User: The target is an ABM domain-containing protein from Gammaproteobacteria.

Target sequence: MSYQLLVEFNVKPEKLADFVEIMQGAKSAIAGAAGCNGVQVLVSEDQPNKIVLSEHWATKEQHEDYAEAMRASGAMDKMAEFLQELPVSETFLIR

Starting nanobody, numbered sequentially along the chain: EVQLVESGGGVVQPGGSLRLSCVASRIISIFSSMAWYRQTPGNQRDWLATINPAGSTTYADSVKGRFTVSRDNAKNTVYLQMNSLRPEDTALYYCRDQTRGYWGQGTLVTVSS

The predicted pose of the binder on its target:
Amino acid sequence: MSYQLLVEFNVKPEKLADFVEIMQGAKSAIAGAAGCNGVQVLVSEDQPNKIVLSEHWATKEQHEDYAEAMRASGAMDKMAEFLQELPVSETFLIR
Amino acid sequence: EVQLVESGGGVVQPGGSLRLSCVASRIISIFSSMAWYRQTPGNQRDWLATINPAGSTTYADSVKGRFTVSRDNAKNTVYLQMNSLRPEDTALYYCRDQTRGYWGQGTLVTVSS
């Protein structure tokens, strides 16, 4: 069962350029992960420090495997240094 | 300007071990595939090992079973554990951000009795 994940980041203004570069790397890594059917990095036109990572996964389990690997590697800890608050995420089913 | 710095090289006897580190201080490499290479004078750089962002690894046959690549993304750091070292492992060792194409400066490993 496929689904869409949207992850919203509220980025520290002084770190925005660096975080956008991190997100381009994330886009490339996620696009190559097993089960990814698409990924986009979106920047809000009205709130430039708001960035959304849109991920399309073939199965929930494949996303969960990827996310666990990223948590275990310390990637989330490193990204947190760039954020004003914890990311907010929501999952959707694709019909 | 160099964005990757290798360290941990040195002189070791055959059969010994070393752990190399590669720290990215100006670039964030946590979503890059990272690799180790080595080079002897007059030769091209030889690929040794790659680790992708999710931690999956691949190795050249010449080092498989003896070398282990790992990463600590909280520290933006990649490691190469080298065991059972042989004189033919003597070389300048480089780390590389494979995704972006950046090279480090290299750290020298000498295996000699």

Reply: All structures and outcomes here are predicted by a model rather than measured, so real binding may differ.

User: The first variant changes the binder's I to Y at position 28, I to M at position 30 and P to F at position 53. What happens?

Reply: Binder I28 touches target I22 and F82, binder I30 meets target A75 and K78, and binder P53 rests on target A29. The variant scores below the starting design, which remains the incumbent. The model cannot place it confidently; added bulk may be responsible, but no mutation is isolated.

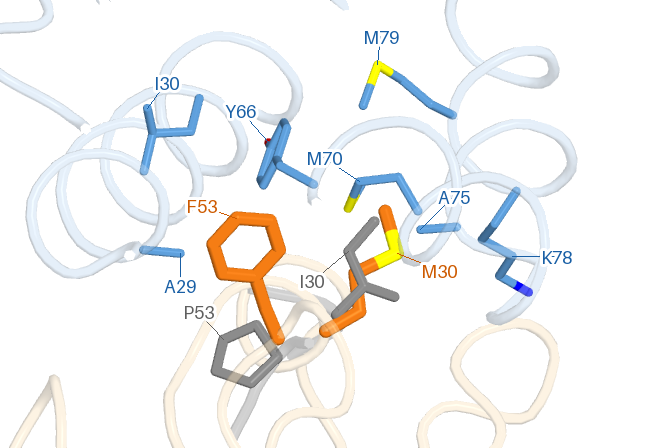
P to F at position 53 and I to M at position 30 near target A29, A75 and K78, with old side chains gray, new ones orange and target residues blue. Here and below, any dashes link polar atoms that lie close in one sampled model; only those that persist from model to model count as bonds in the text.

User: What about R to N at position 100?

Reply: R100, in CDR3, forms a salt bridge with target E21. The mutation is expected to hurt. No reliable pose emerges, perhaps because asparagine is too small to keep contact with that glutamate.

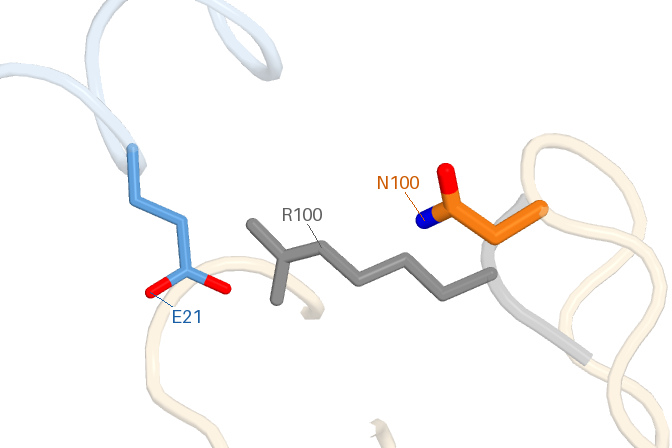
R to N at position 100 beside target E21.

User: And F to H at position 31?

Reply: F31, in CDR1, lies against target I22, G25, A26, A29, M70 and M79. By the model, this variant is less likely to bind. Its placement is uncertain, and a polar ring probably suits that nonpolar patch poorly.

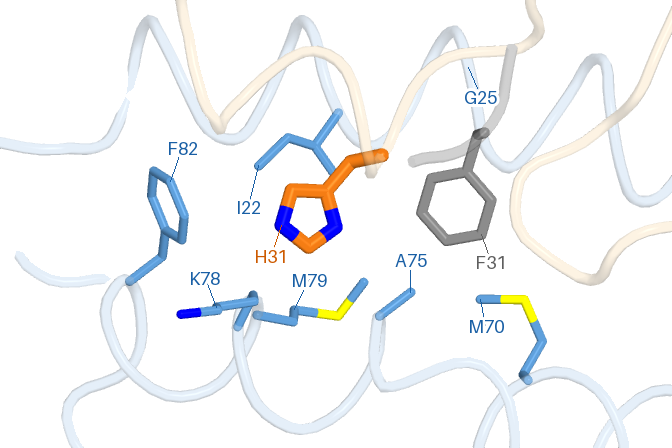
F to H at position 31 among target I22, M70 and M79.

User: Take F to N at position 31, P to V at position 53 and A to W at position 54.

Reply: Binder F31 occupies the nonpolar patch, P53 touches target A29, and binder A54 grazes target A69 and M70. This scores below the incumbent, without a dependable pose. Losing the phenyl ring is plausibly costly, though either CDR2 mutation could contribute.

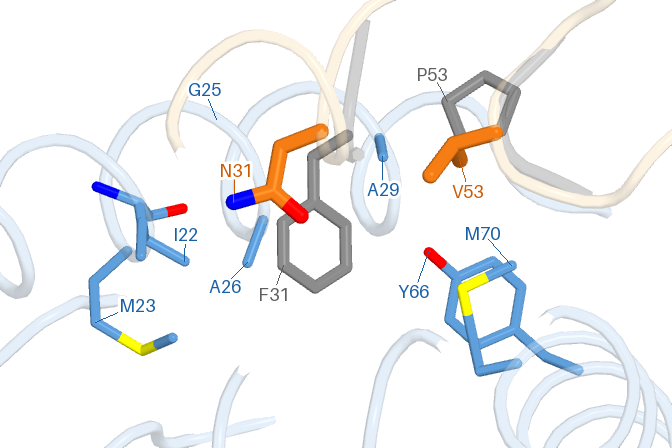
F to N at position 31 and P to V at position 53, overlaid on the earlier pose near target A29 and M70.

User: What does T to V at position 99 do?

Reply: T99, in CDR3, has no consistent target contact. The variant scores far above the incumbent and replaces it. V99 packs against target Q24 and G25, and the pose shifts. Binder R26 gains a salt bridge to target E21, which binder I28 now also touches. Binder F31 gains target A75 but loses G25, A26 and M70. Exchanging a hydroxyl for a methyl probably lets the loop settle against the helix without the cost of stripping water from a polar group.

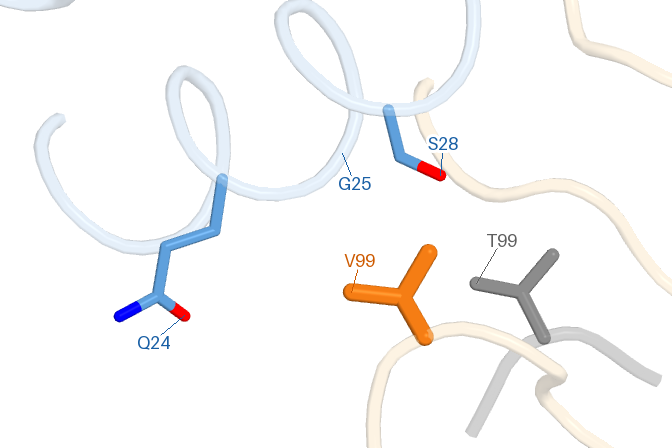
T to V at position 99 beside target Q24, G25 and S28.

User: How about I to V at position 28, A to I at position 54 and R to H at position 100?

Reply: The old residues touch, respectively, target E21 and I22, target Y66 and M70, and target E21 through a salt bridge and a hydrogen bond to its backbone. The combination is expected to help and becomes the incumbent. Binder V28 meets target D18 and E21, and binder I54 meets target A69 and M70. Binder H100 keeps the packing and hydrogen bond without the salt bridge.

Elsewhere, binder I27 gains target I22 and binder F31 regains target G25 and A26, while binder I30 and P53 lose target K78 and A29, respectively. More nonpolar surface at position 54 may contribute, but the credit cannot be divided.

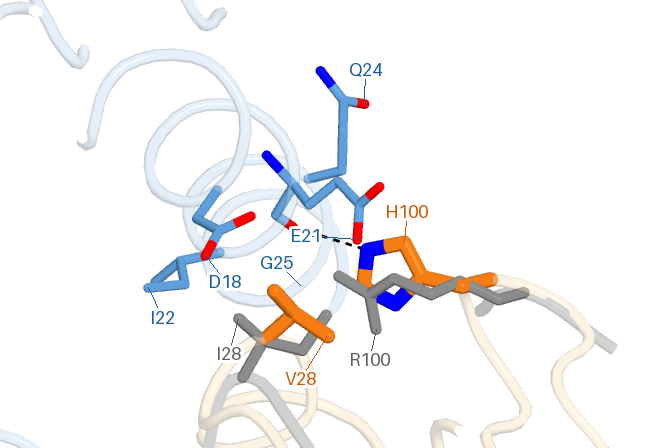
R to H at position 100 and I to V at position 28 near target D18, E21 and I22.

User: Consider I to Y at position 30, I to R at position 54 and H to F at position 100.

Reply: Binder I30 touches target A75, binder I54 covers target A69 and M70, and binder H100 hydrogen-bonds to target E21's backbone. The variant scores far below the incumbent and has no trustworthy pose. Crowding, charge beside methionine or losing a hydrogen-bonding side chain could each matter.

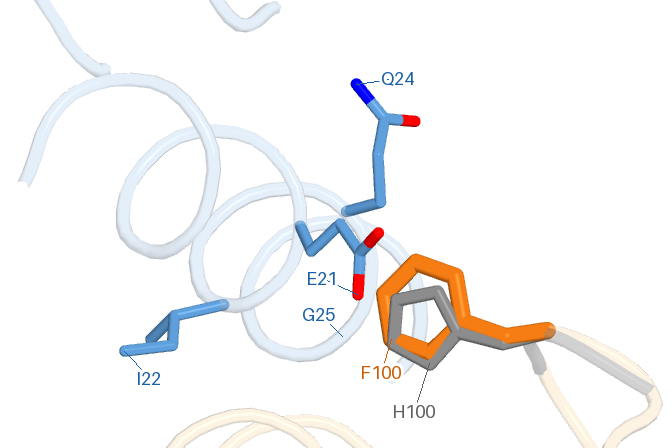
H to F at position 100, overlaid on the earlier pose near target E21 and Q24.

User: And F to E at position 31, P to V at position 53 and H to S at position 100?

Reply: Binder F31 nestles among target residues including I22, M70, M76 and M79, while binder P53 and H100 touch target M70 and E21, respectively. These mutations are expected to hurt greatly. The model finds no convincing arrangement, possibly because burying a carboxylate among methionines is costly.

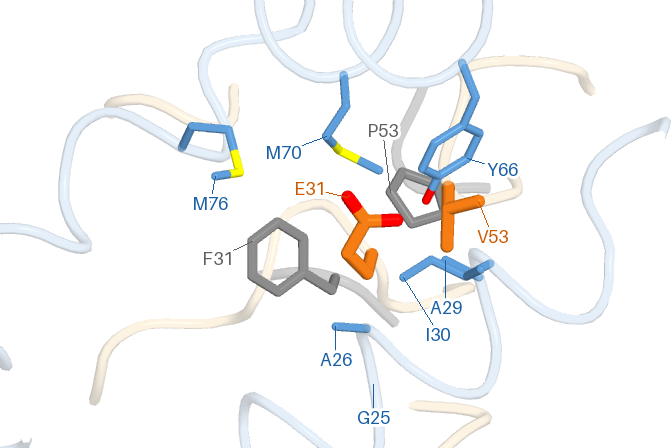
F to E at position 31 and P to V at position 53, overlaid on the earlier pose near target A26, M70 and M76.

User: What about V to T at position 28?

Reply: Binder V28 rests against target D18 and E21. Threonine scores below it. T28 keeps both contacts and adds target I22, while binder P53 and Y102 gain packing against target A29 and E21, respectively. The contacts don't explain the drop; partly burying a hydroxyl might.

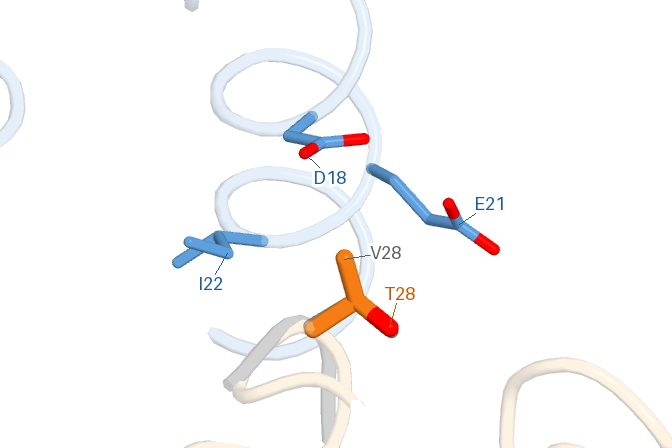
V to T at position 28 beside target D18, E21 and I22.

User: Take P to S at position 53, I to H at position 54 and Y to F at position 102.

Reply: Binder P53 and I54 share target M70, with I54 also reaching target A69, and binder Y102 hydrogen-bonds to target E21. The model rates this variant much less likely to bind and leaves its pose unresolved. It makes CDR2 more polar and removes the tyrosine hydroxyl, either of which could be responsible.

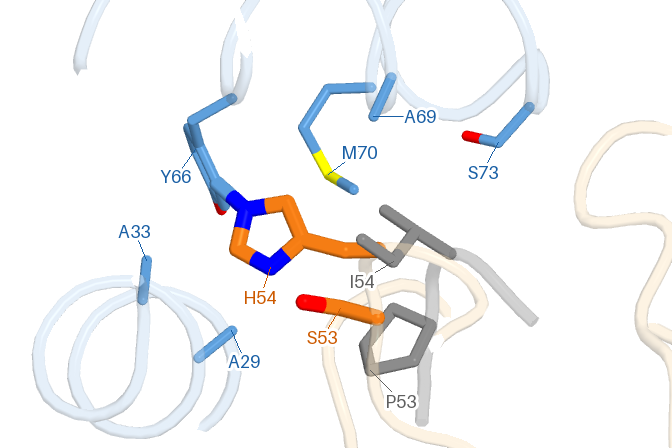
I to H at position 54 and P to S at position 53 near target Y66, A69 and M70.

User: How do I to T at position 30, F to L at position 31 and V to F at position 99 fare?

Reply: Binder I30 touches target A75, binder F31 fills the nonpolar patch, and binder V99 meets target Q24, G25 and S28. The variant scores far below the incumbent. With no reliable placement, I can only suspect reduced CDR1 packing or crowding at position 99.

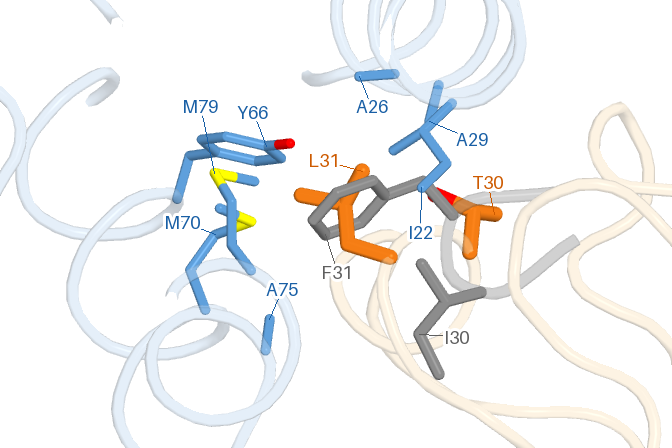
F to L at position 31 and I to T at position 30 near target I22, A75 and M79.

User: And R to K at position 26, I to L at position 30 and S to I at position 33?

Reply: Binder R26 forms salt bridges with target D18 and E21, binder I30 touches target A75, and binder S33 has no regular partner. By the model, this variant is more likely to bind, so it becomes the incumbent. Binder K26 keeps the bridge to target D18, binder L30 reaches target A75 and K78, and binder I33 packs against target S28 and A29.

Binder F31 trades packing on target G25 and A26 for a backbone-to-backbone hydrogen bond with A26. Binder P53 and I54 gain target A29 and Y66, respectively, while binder I27 loses target I22. The new nonpolar contact at position 33 is a plausible contributor, though not isolated.

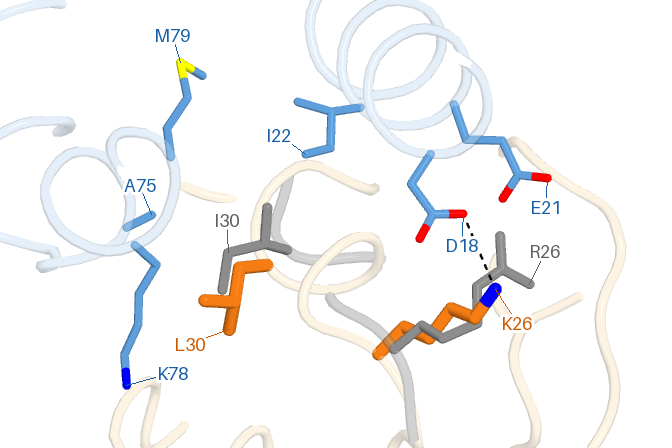
I to L at position 30 and R to K at position 26 near target D18, A75 and K78.

User: Consider L to M at position 30, S to T at position 32 and I to V at position 54.

Reply: Binder L30 touches target A75 and K78, binder S32 skims target G25, and binder I54 meets target Y66, A69 and M70. The set is expected to hurt. All three positions keep their partners, so the contacts offer no explanation.

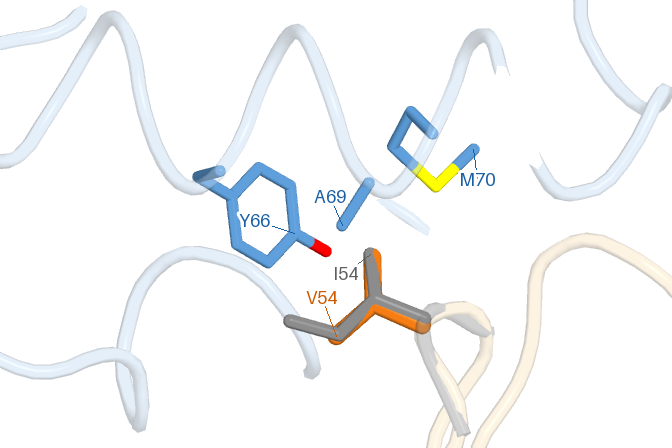
I to V at position 54 beside target Y66, A69 and M70.

User: What about V to I at position 28, S to K at position 56 and V to T at position 99?

Reply: Binder V28 touches target D18, E21 and I22, binder S56 has no steady partner, and binder V99 meets target Q24, G25 and S28. This scores far below the incumbent. Contacts at positions 28 and 56 are unchanged, but T99 only brushes its partners. Binder I33 loses its packing and F31 its backbone hydrogen bond. Restoring threonine is the likeliest cause, given the earlier single mutation there.

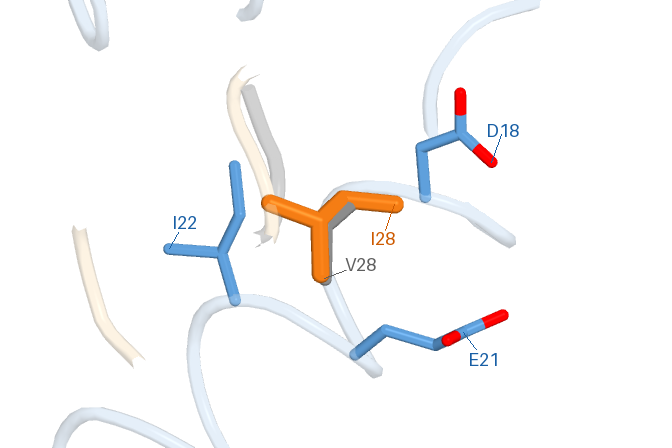
V to I at position 28 beside target D18, E21 and I22.

User: Take I to T at position 27, L to I at position 30 and P to G at position 53.

Reply: In order, the old residues touch target K78 and F82, A75 and K78, and A29 and M70. The mutations are expected to hurt badly, and the pose becomes uncertain. Less nonpolar surface and a floppier CDR2 are possible reasons.

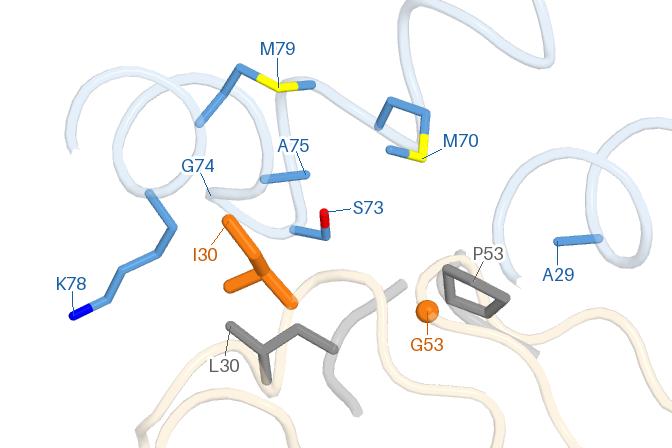
L to I at position 30 and P to G at position 53 near target A29, M70 and A75.

User: And L to V at position 30, F to R at position 31 and P to H at position 53?

Reply: Binder L30 meets target A75 and K78, binder F31 packs among target I22, M70, A75 and M79, and binder P53 touches target A29 and M70. The variant is far less likely to bind, by the model. It has no clear pose; arginine's charge probably suits the nonpolar patch poorly.

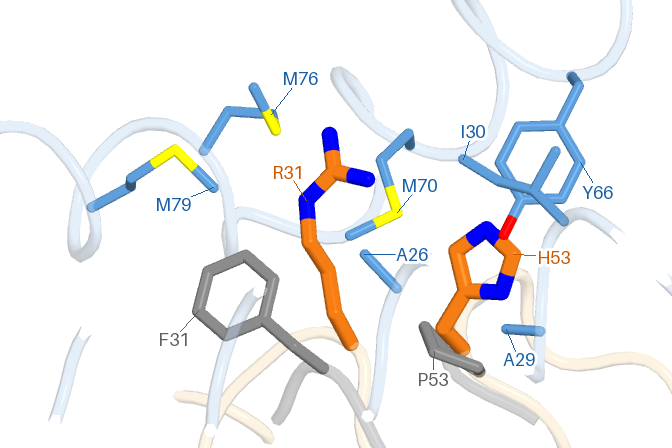
F to R at position 31 and P to H at position 53, overlaid on the earlier pose near target A29, M70 and M79.

User: What does F to M at position 31 do alone?

Reply: Binder F31 fills that same patch, with its backbone bonded to target A26. Methionine scores far below it and cannot be placed confidently. This suggests that being nonpolar is insufficient, and that the ring's size and rigidity matter.

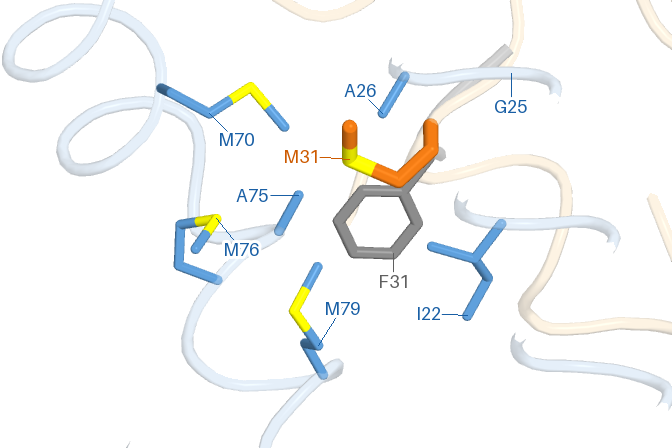
F to M at position 31, overlaid on the earlier pose among target I22, M70 and M79.

User: How about K to R at position 26, V to I at position 28 and I to D at position 33?

Reply: Binder K26 pairs with target D18, binder V28 touches target D18, E21 and I22, and binder I33 covers target S28 and A29. The combination is expected to hurt severely. R26 keeps the salt bridge, I28 loses target I22, and D33 makes no lasting contact. Binder F31 and Y102 lose their hydrogen bonds, and V99 loses target S28. Aspartate may resist burial and unsettle its neighbors, though it is not tested alone.

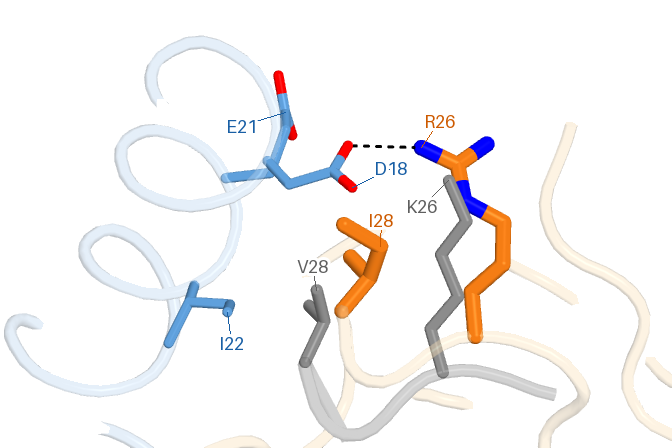
V to I at position 28 and K to R at position 26 near target D18, E21 and I22.

User: And K to Y at position 26, V to S at position 28 and I to F at position 33?

Reply: Again, binder K26 and V28 engage the stretch around target D18, and binder I33 lies on target S28 and A29. The variant scores far below the incumbent, with no dependable pose. Lost charge, reduced packing and an oversized ring are all possible causes.

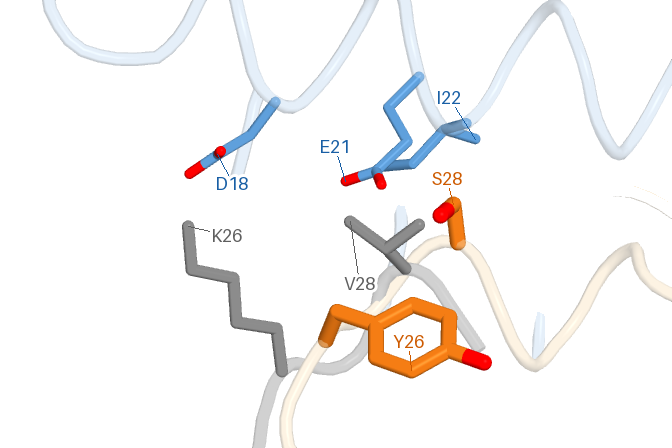
V to S at position 28 and K to Y at position 26 near target D18, E21 and I22.

User: Which design comes out best overall?

Reply: The incumbent carrying K26, V28, L30, I33, I54, V99 and H100. It scores far above the start, and its predicted interface is confident.

Its sequence: EVQLVESGGGVVQPGGSLRLSCVASKIVSLFSIMAWYRQTPGNQRDWLATINPIGSTTYADSVKGRFTVSRDNAKNTVYLQMNSLRPEDTALYYCRDQVHGYWGQGTLVTVSS

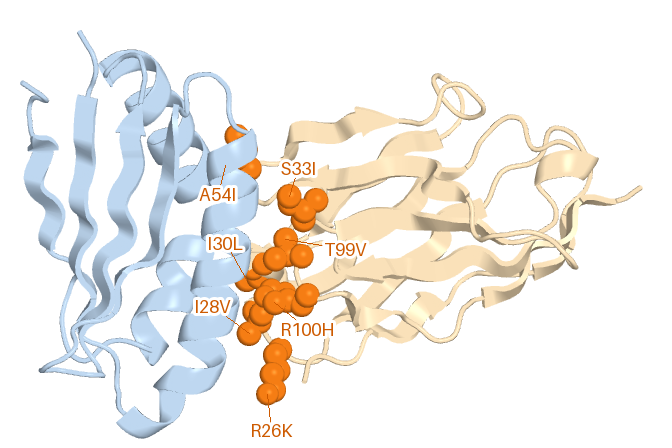
The whole final complex, with the target pale blue, the binder pale orange and side chains that differ from the start as orange spheres.

User: What does this target want from a binder?

Reply: The predictions favor nonpolar packing against its helices, centered on binder F31 among target I22, M70, A75 and M79. Single mutations also favor valine over threonine at binder positions 99 and 28. Binder I27, L30, I33, P53 and I54 extend the nonpolar surface, though their evidence comes from combined mutations.

At the acidic edge, the favored design has a positive residue at position 26 facing target D18, with binder H100 and Y102 hydrogen-bonding to target E21. The predictions disfavor replacing the binder's F31, even with methionine, putting asparagine at position 100, and adding polar or charged side chains at the nonpolar contacts.